# Side-chain changes in a minibinder against a GCN5-related N-acetyltransferase

The target was a GCN5-related N-acetyltransferase from Clostridium.

Target sequence: MHTRKMVKGDINKVIDIINRNYDEVMIGVHSKDVLDRFKKHNTFEDWEKQMKWKQIFVVEDNGKVIATGALANFGDNTYPKYYISNFFVKPENQNKGVGEILFKYILKLVRDSKVKFLHVPSSRNGIEFYKKMGFIEDSIQNDKLDEITWMTMNIS

Starting binder sequence: SAWSAFALVLDNGEMFEEFKEHQKELEEGKLPEEKIQEFMKEYGLTREDWNAVAKRALVFLRRLQQ

Modelled complex:
């Protein structure tokens, strides 16, 4: 099991992991309307665009992609503003430490950059995981339409 | 409707950069209508979607600038 940079050959595998999370894990936790909107944008072309500006990683186990997660910079090279993006583990591989392995890989990159904060737009079912990783819910939430909970980790 | 507007901004770096580039004009209500129509056509937005997307993008940009 190892974490590596996503390549274009992974796109369809990543799309499948994410759609299976919407259909199998997040159904009944989020509204169907929200999940349908997210599924609509989970396309090959959208992933090609994301790969141009995000650092996107996968976890590979025995030649199979089992998790994906990205680090997005909404700042610049001088003042980076780092966000976790599209962080998912294959449903059958969940609750087995895979998410923690991937997160710790991304966290090392963030620590090496010496920023003070790491942010995440979490789903409802992701909040407990991010709390365990050291995130705290932001005091101001304004993303009820997409059912997102913004969380922040102090990198110190 | 604007039900996916914030997700589009989070995942579409080109749209985010265009909003950032025009942030002052958007905040002051001075973005030319021709440019608004270009945005709407490029990203498949209704006028209602545009209003919601622009508002949410400005909120996100302000969060980044803290």
């Amino acid at each position: 099991m190892h974490t590596r940079k996503m390549v274009k050959g992974d796109i369809n595998k990543v799309i499948d992991i994410i759609n299976r999370n919407y259909d199998e894990v997040m159904i009944g936790v989020h509204s169907k309307d929200v999940l349908d909107r997210f599924k609509k944008h989970n396309t090959f072309e959208d992933w090609e665009k994301q790969m141009k500006w995000k650092q996107i990683f996968v976890v590979e186990d025995n030649g199979k992609v089992i998790a994906t997660g990205a680090l997005a910079n909404f700042g610049d090279n001088t003042y980076p503003k780092y966000y976790i993006s599209n962080f998912f583990v294959k449903p059958e591989n969940q609750n087995k430490g895979v998410g923690e392995i991937l997160f710790k890989y991304i966290l090392k990159l963030v620590r090496d950059s010496k920023v003070k904060f790491l942010h995440v737009p979490s789903s409802r079912n992701g909040i407990e995981f991010y709390k365990k990783m050291g995130f705290i819910e932001d005091s101001i939430q304004n993303d009820k339409l997409d059912e997102i909970t913004w969380m922040t980790m102090n990198i110190s | 409707s604007a039900w996916s507007a914030f997700a589009l901004v989070l995942d579409n770096g080109e749209m985010f950069e265009e909003f950032k580039e025009h942030q002052k004009e958007l905040e002051e209500g001075k973005l030319p209508e021709e440019k608004i129509q270009e945005f709407m056509k490029e990203y498949g937005l209704t006028r209602e979607d545009w209003n919601a997307v622009a508002k949410r993008a400005l909120v996100f940009l302000r969060r980044l600038q803290q």

All structures and binding effects described here were inferred by computation rather than observed.

## Candidate 1: G13R/K55A

Introducing G13R/K55A into the starting binder increased its predicted affinity. In helix 2, G13 had only grazed target W53, whereas arginine lay against that ring and hydrogen-bonded to the backbone of target N73. Binder R63 also gained a hydrogen bond to the backbone of target I140. Position 55, in helix 4, made no lasting contact either way, so arginine seemed the likelier contributor, though the changes were not separated. This candidate became the reference, the design on which further changes were made and judged.

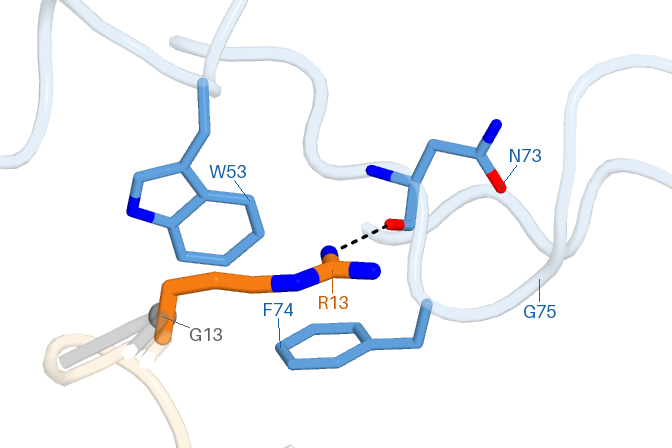
G13R near target W53, N73 and F74, with the old side chain in gray, the new one in orange and target residues in blue. The close-ups each come from a single predicted structure, whose polar contacts are dashed; the text follows the consensus of the predictions, so the two can differ.

## Candidate 2: F60Y/R63L

Applied to the reference, F60Y/R63L was predicted to be detrimental to binding. In helix 4, F60 had nestled among target F74, Y83 and W150, while R63 formed a salt bridge with target D138. The candidate could not be placed reliably on the target, so any cost of burying a hydroxyl or removing the charge remained conjecture. Neither change was kept.

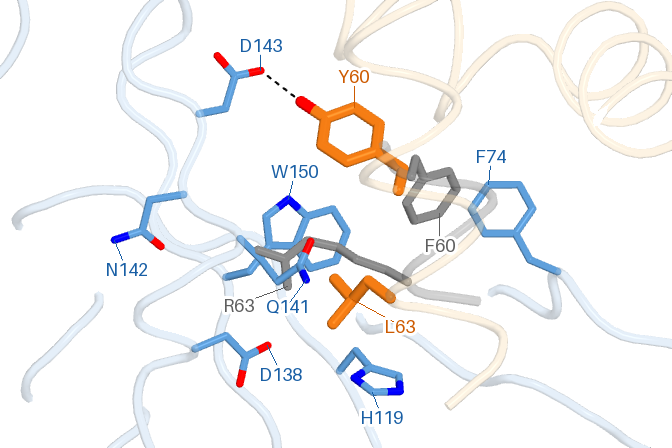
F60Y/R63L with nearby target residues including F74, D138 and W150.

## Candidate 3: S4L/R13P

S4L/R13P was evaluated for its effect on binding, and the prediction was unfavorable. S4, in helix 1, had rested against target R37, and binder R13 against target W53, but no trustworthy arrangement emerged for their replacements. Proline lacks a backbone amide hydrogen and may have disturbed helix 2, although this pairing could not assign blame. The reference stood.

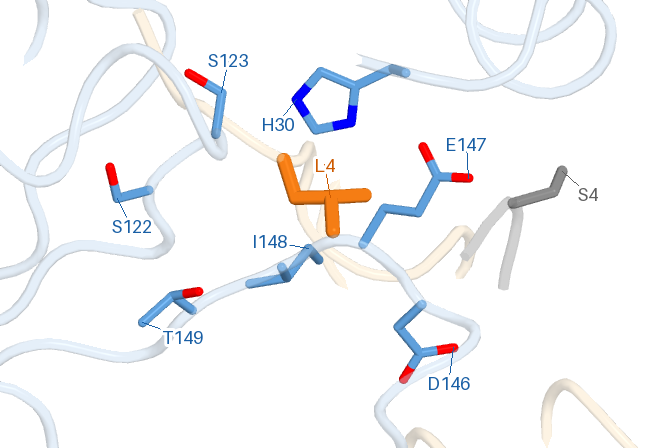
S4L, with the candidate overlaid on the reference pose, near target H30, S123 and I148.

## Candidate 4: A2Y

Introducing A2Y left the predicted affinity essentially unchanged. Near the start of helix 1, alanine had brushed target D146. The binder shifted, bringing its R56 against target L145, but the tyrosine only skimmed target R37. The larger ring apparently found no surface to bury itself against, and it was not retained.

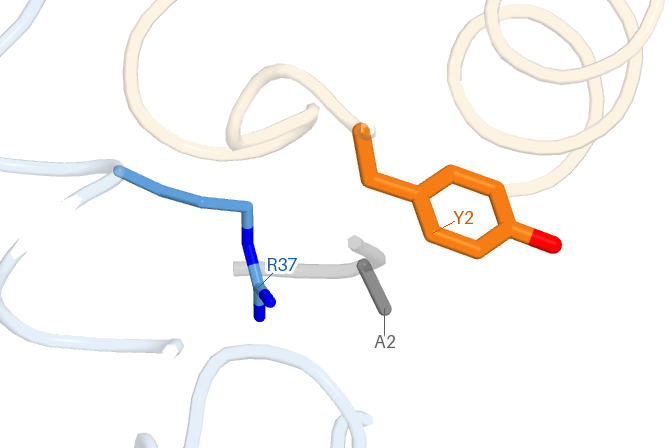
A2Y beside target R37, with the previous binder overlaid on the new pose.

## Candidate 5: W3Y/F60S

In this binder, W3Y/F60S was predicted to impair binding. W3, in helix 1, had touched target V34, F38, D146 and I148, and binder F60 had met the aromatic patch of target F74, Y83 and W150. Neither replacement held a consistent contact, and the binder moved. Loss of buried nonpolar surface was a plausible cause, and both changes were dropped.

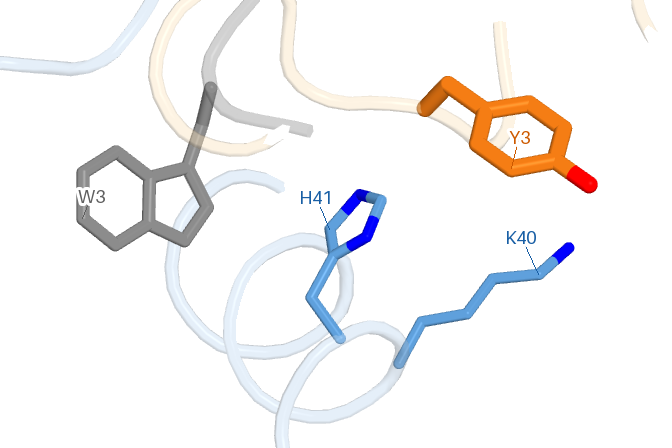
W3Y near target K40 and H41, with the previous binder overlaid on the new pose.

## Candidate 6: R13V/F16E

When R13V/F16E was evaluated, the computed effect on binding was strongly unfavorable. These helix 2 positions had engaged target W53, N73 and F74, and the new complex was too uncertain to interpret. Valine cannot supply arginine's side-chain hydrogen bond, and glutamate is a poor partner for a phenyl ring, so either could have contributed. The pair was set aside.

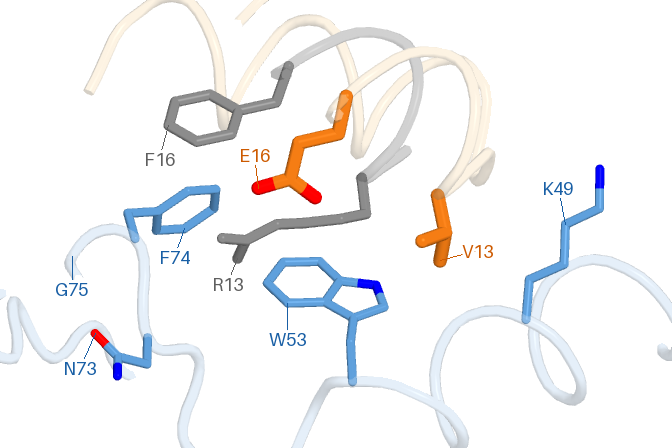
R13V/F16E, with the candidate overlaid on the reference pose, near target W53, N73 and F74.

## Candidate 7: W3L

Introducing W3L made little difference to the modelled affinity. Leucine gave up the tryptophan's contacts, including target F38 and I148, and leaned on target K40. Meanwhile, binder D11 gained a hydrogen bond to target N86, and binder R56 met target L145. These gains may have offset the loss, and the reference kept W3.

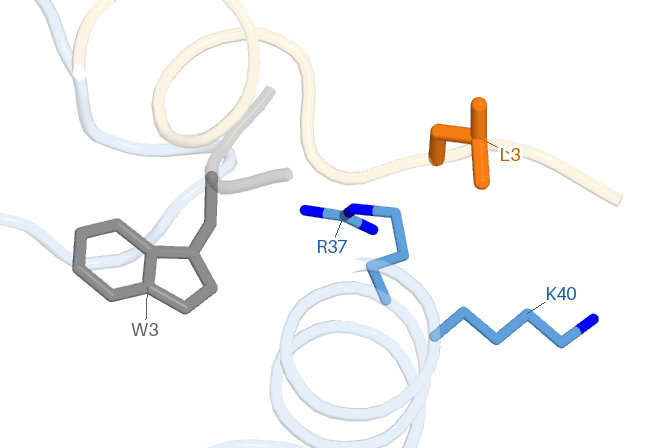
W3L near target R37 and K40, with the previous binder overlaid on the new pose.

## Candidate 8: S4E/F60M

Applied to the reference, S4E/F60M was expected to weaken binding. Glutamate stayed against target R37, reached target H41 and formed a salt bridge with target K40. Methionine, however, kept only a glancing contact with target W150 where F60 had covered the aromatic patch. An exposed salt bridge often earns little, and perhaps could not repay that lost packing. Neither change was carried forward.

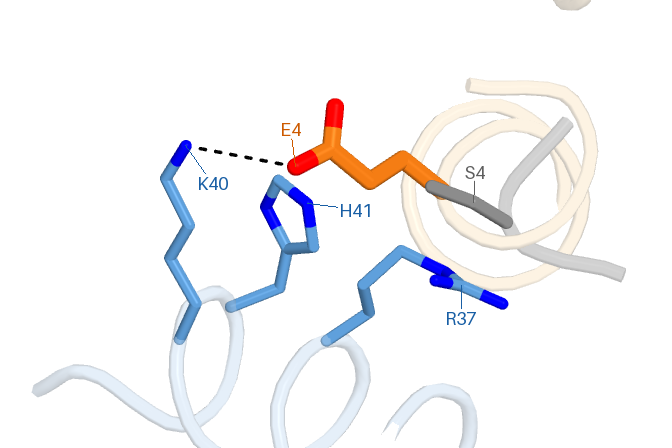
S4E with target R37, K40 and H41.

## Candidate 9: R63I

R63I was assessed for its effect on binding, and the prediction was neutral. Isoleucine surrendered the salt bridge to target D138 and the hydrogen bond to target I140, but stayed on target W150 and added target H119. Binder L10 also gained contacts with target Y83. In this setting, new packing seemed to compensate for the polar links. R63 remained in the reference.

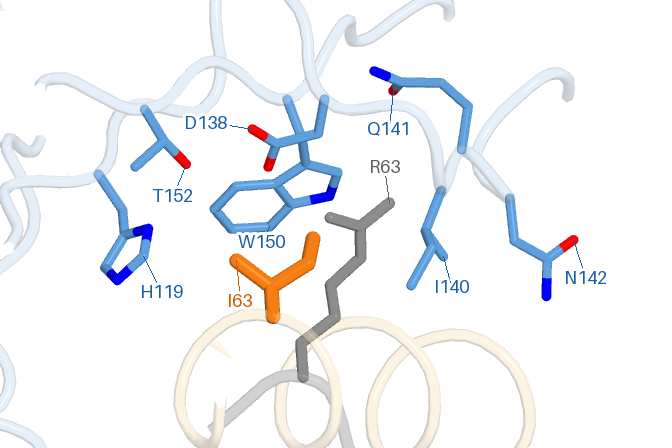
R63I among target residues including H119, D138, I140 and W150.

## Candidate 10: S4L

Introducing S4L alone greatly increased the predicted affinity. Where serine had touched target R37, leucine entered a largely nonpolar pocket formed by target Y22, H30, V34, L35 and F38. The binder repositioned, and its W3 now met target M26 and F88 and hydrogen-bonded to the backbone of target P121.

Filling the pocket probably helped seat the neighboring tryptophan as well. The result also pointed to proline as the liability in S4L/R13P, showing how a pair can mask a useful change. This candidate became the reference, carrying S4L/G13R/K55A.

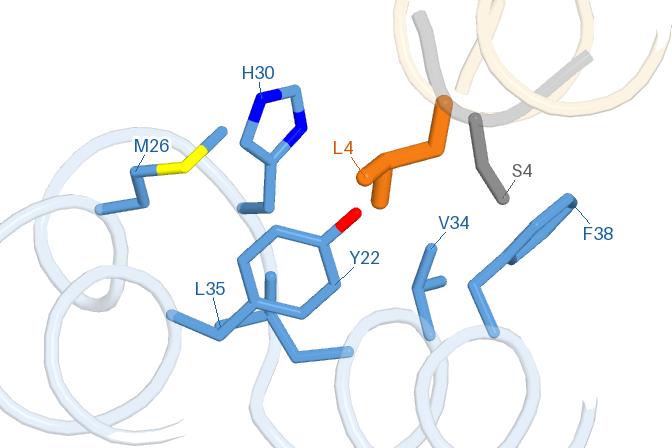
S4L among target Y22, H30, V34, L35 and F38, with the previous binder overlaid on the new pose.

## Candidate 11: L8N/R63H

On the new reference, L8N/R63H was predicted to be highly detrimental to binding. In helix 1, L8 had covered target F38 and H41; asparagine hydrogen-bonded to the latter but left the former. Histidine at binder position 63 traded arginine's links to target D138, I140, N142 and W150 for target Y83. The binder shifted and its W3 lost its recently gained contacts, suggesting that the damage spread beyond the changed sites. Both changes were rejected.

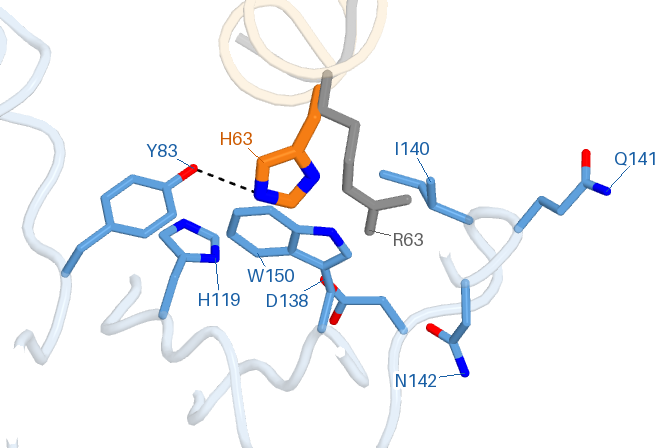
R63H with target residues including Y83, D138, N142 and W150.

## Candidate 12: F16Y

F16Y was evaluated next, and the predicted effect on binding was strongly unfavorable. Both rings lay against target F74, so the local contacts did not explain so large a drop. Farther away, binder W3 lost its hydrogen bond to target P121, and binder L4 lost target Y22. The added hydroxyl may have disturbed how the helices sat together. F16 was retained.

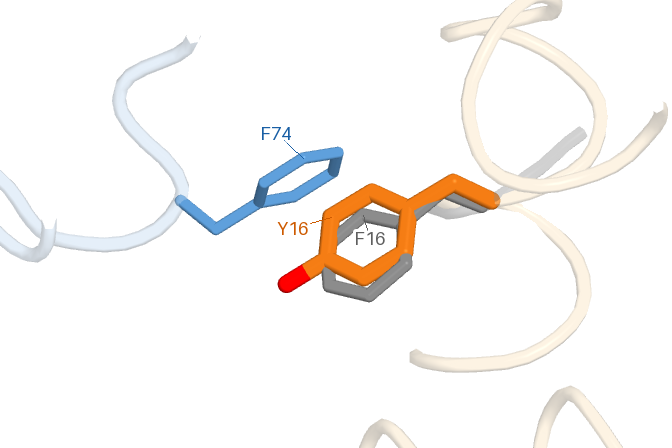
F16Y beside target F74.

## Candidate 13: R13Q

Introducing R13Q sharply decreased the computed affinity. Glutamine still touched target W53 but lacked the hydrogen bond to the backbone of target N73. The binder moved, drawing its W3 away from target M26, F88 and P121. Arginine's reach and hydrogen-bonding tip therefore seemed important for holding the pose, consistent with the earlier pairs involving this position. R13 stayed.

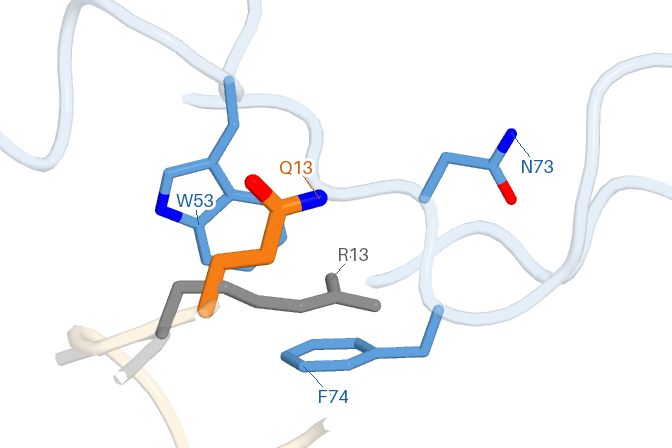
R13Q with target W53, N73 and F74.

## Candidate 14: R63N

Applied to this reference, R63N was predicted to harm binding severely. The short amide hydrogen-bonded to target Q141 but replaced none of arginine's contacts with target D138, I140, N142 or W150. The pose shifted, again unseating binder W3. Isoleucine had preserved the contact with target W150 and been tolerated, albeit in an earlier reference, so losing both packing and polar links may have been the problem. The change was discarded.

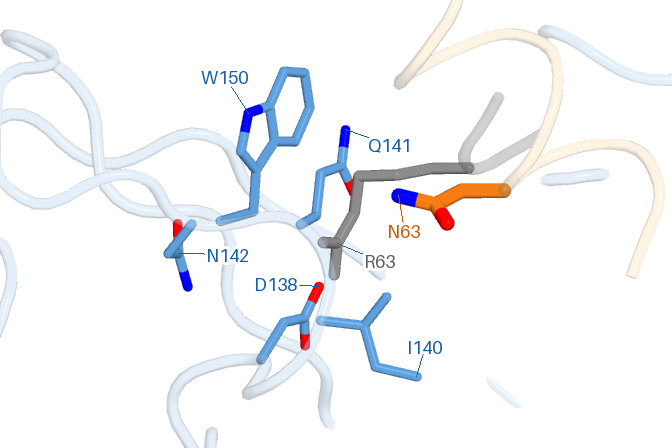
R63N with target D138, I140, Q141, N142 and W150.

## Candidate 15: L4F/R63T

On evaluation, the predicted effect of L4F/R63T on binding was unfavorable. In a shifted pose, phenylalanine lay against target R37, F38 and H41, leaving most of the pocket that leucine had occupied. Threonine touched only target Q141. The rigid ring may have fitted the pocket poorly, but its effect could not be separated from the loss of binder R63. The reference was unchanged.

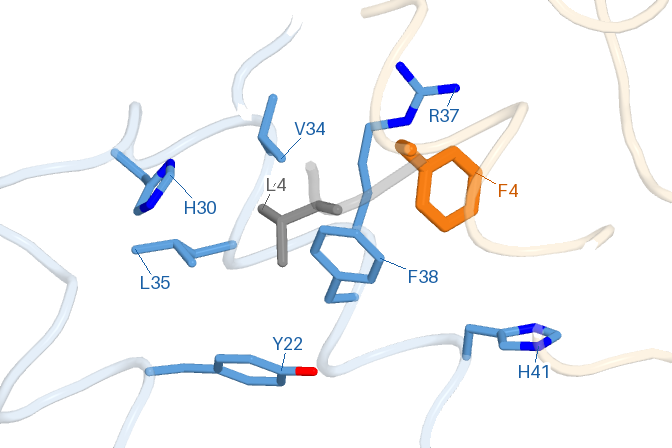
L4F among target residues including Y22, L35, R37, F38 and H41.

## Candidate 16: R63H/L64I

Introducing R63H/L64I lowered the predicted affinity. Near the end of helix 4, isoleucine reproduced leucine's contacts with target F74, Y83 and K81. Histidine hydrogen-bonded to target Y83 and D138 and stayed on target W150, but lacked the salt bridge and the bonds to target I140 and N142. Binder W3 also lost its bond to target P121. A mostly neutral histidine may have been an incomplete substitute for arginine, though L64I could not be cleared. Neither was kept.

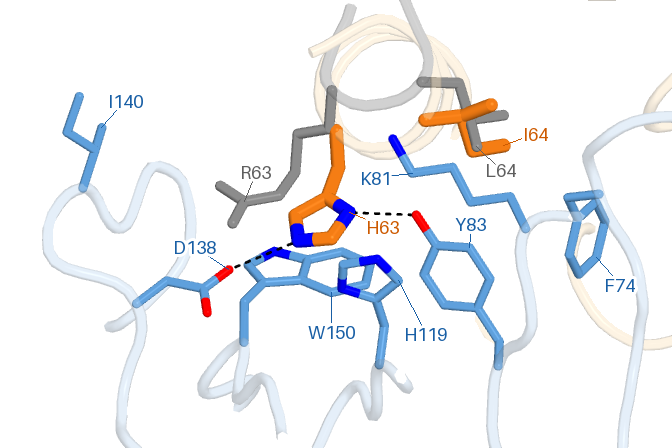
R63H/L64I with target residues including F74, K81, Y83, D138 and W150.

## Candidate 17: L8M/L10M

Applied together, the changes L8M/L10M were predicted to be neutral for binding. In helix 1, M8 kept target F38 and H41. Binder M10 kept target F74 and P121 and its backbone hydrogen bond to target K54, while exchanging target S85 for Y83. Flexible nonpolar side chains of similar size apparently did the same job, and the leucines stayed.

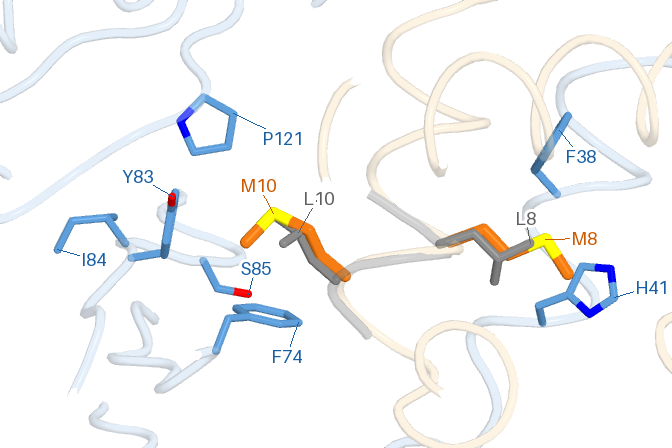
L8M/L10M with target residues including F38, H41, F74, Y83 and P121.

## Candidate 18: F6L

F6L was evaluated for its effect on binding, and the prediction was favorable. In helix 1, leucine touched the same target residues as phenylalanine had: P121, I148 and W150. Binder V59, in helix 4, gained a contact with target W150. The smaller side chain may have let both helices settle around that tryptophan, and this candidate became the reference.

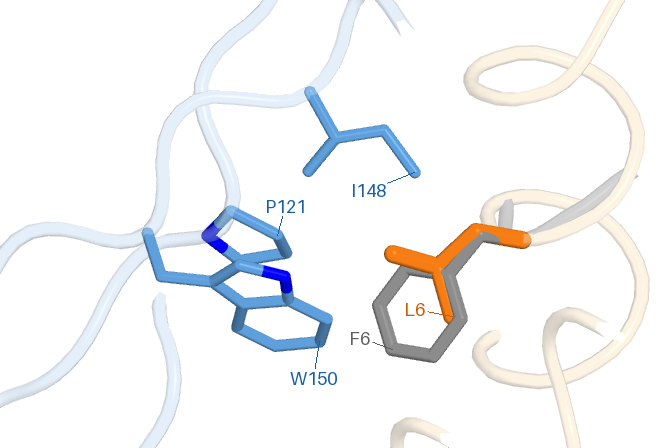
F6L with target P121, I148 and W150.

## The design carrying S4L/F6L/G13R/K55A

Candidate 18 ranked highest overall, with a confidently modelled interface and far better predicted binding than the starting binder.

Final binder sequence: SAWLALALVLDNREMFEEFKEHQKELEEGKLPEEKIQEFMKEYGLTREDWNAVAARALVFLRRLQQ

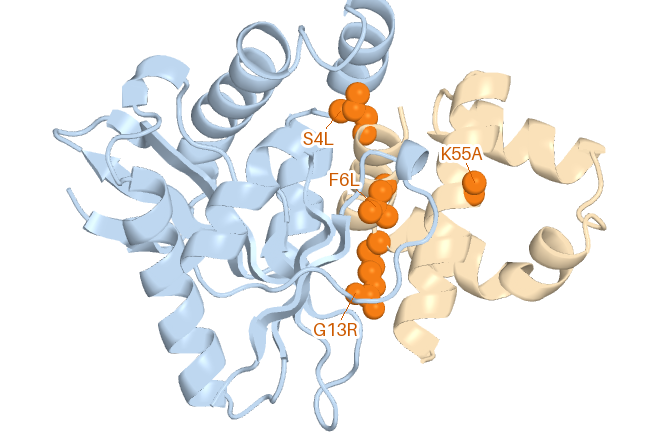
The final complex, with the target in pale blue, the binder in pale orange and side chains that differ from the start as orange spheres.

## What this target wants from a binder

In binder helix 1, the predictions favored well-fitted nonpolar side chains: leucine at position 4 for the pocket around target Y22, H30 and F38, and leucine over phenylalanine at position 6. Binder positions 8 and 10 accepted leucine or methionine, and binder D11 paired with target K54. Binder W3 was replaceable before L4 was present; afterward, every candidate that lost its hydrogen bond to target P121 ranked lower.

In helices 2 and 4, they favored arginine at position 13 for target W53 and N73, phenylalanine at 16 for target F74, and binder F60 and L64 over the aromatic patch. Position 63 was well served by arginine, which joined a salt bridge to target D138 with packing against target W150, although isoleucine matched it in an earlier reference.

The predictions argued most clearly against tyrosine at binder position 16, glutamine at 13 and asparagine at 63. Proline at 13 and replacements of F60 also looked best avoided, though both were tried only in pairs. New polar contacts were generally a poor trade when established packing was lost along with them.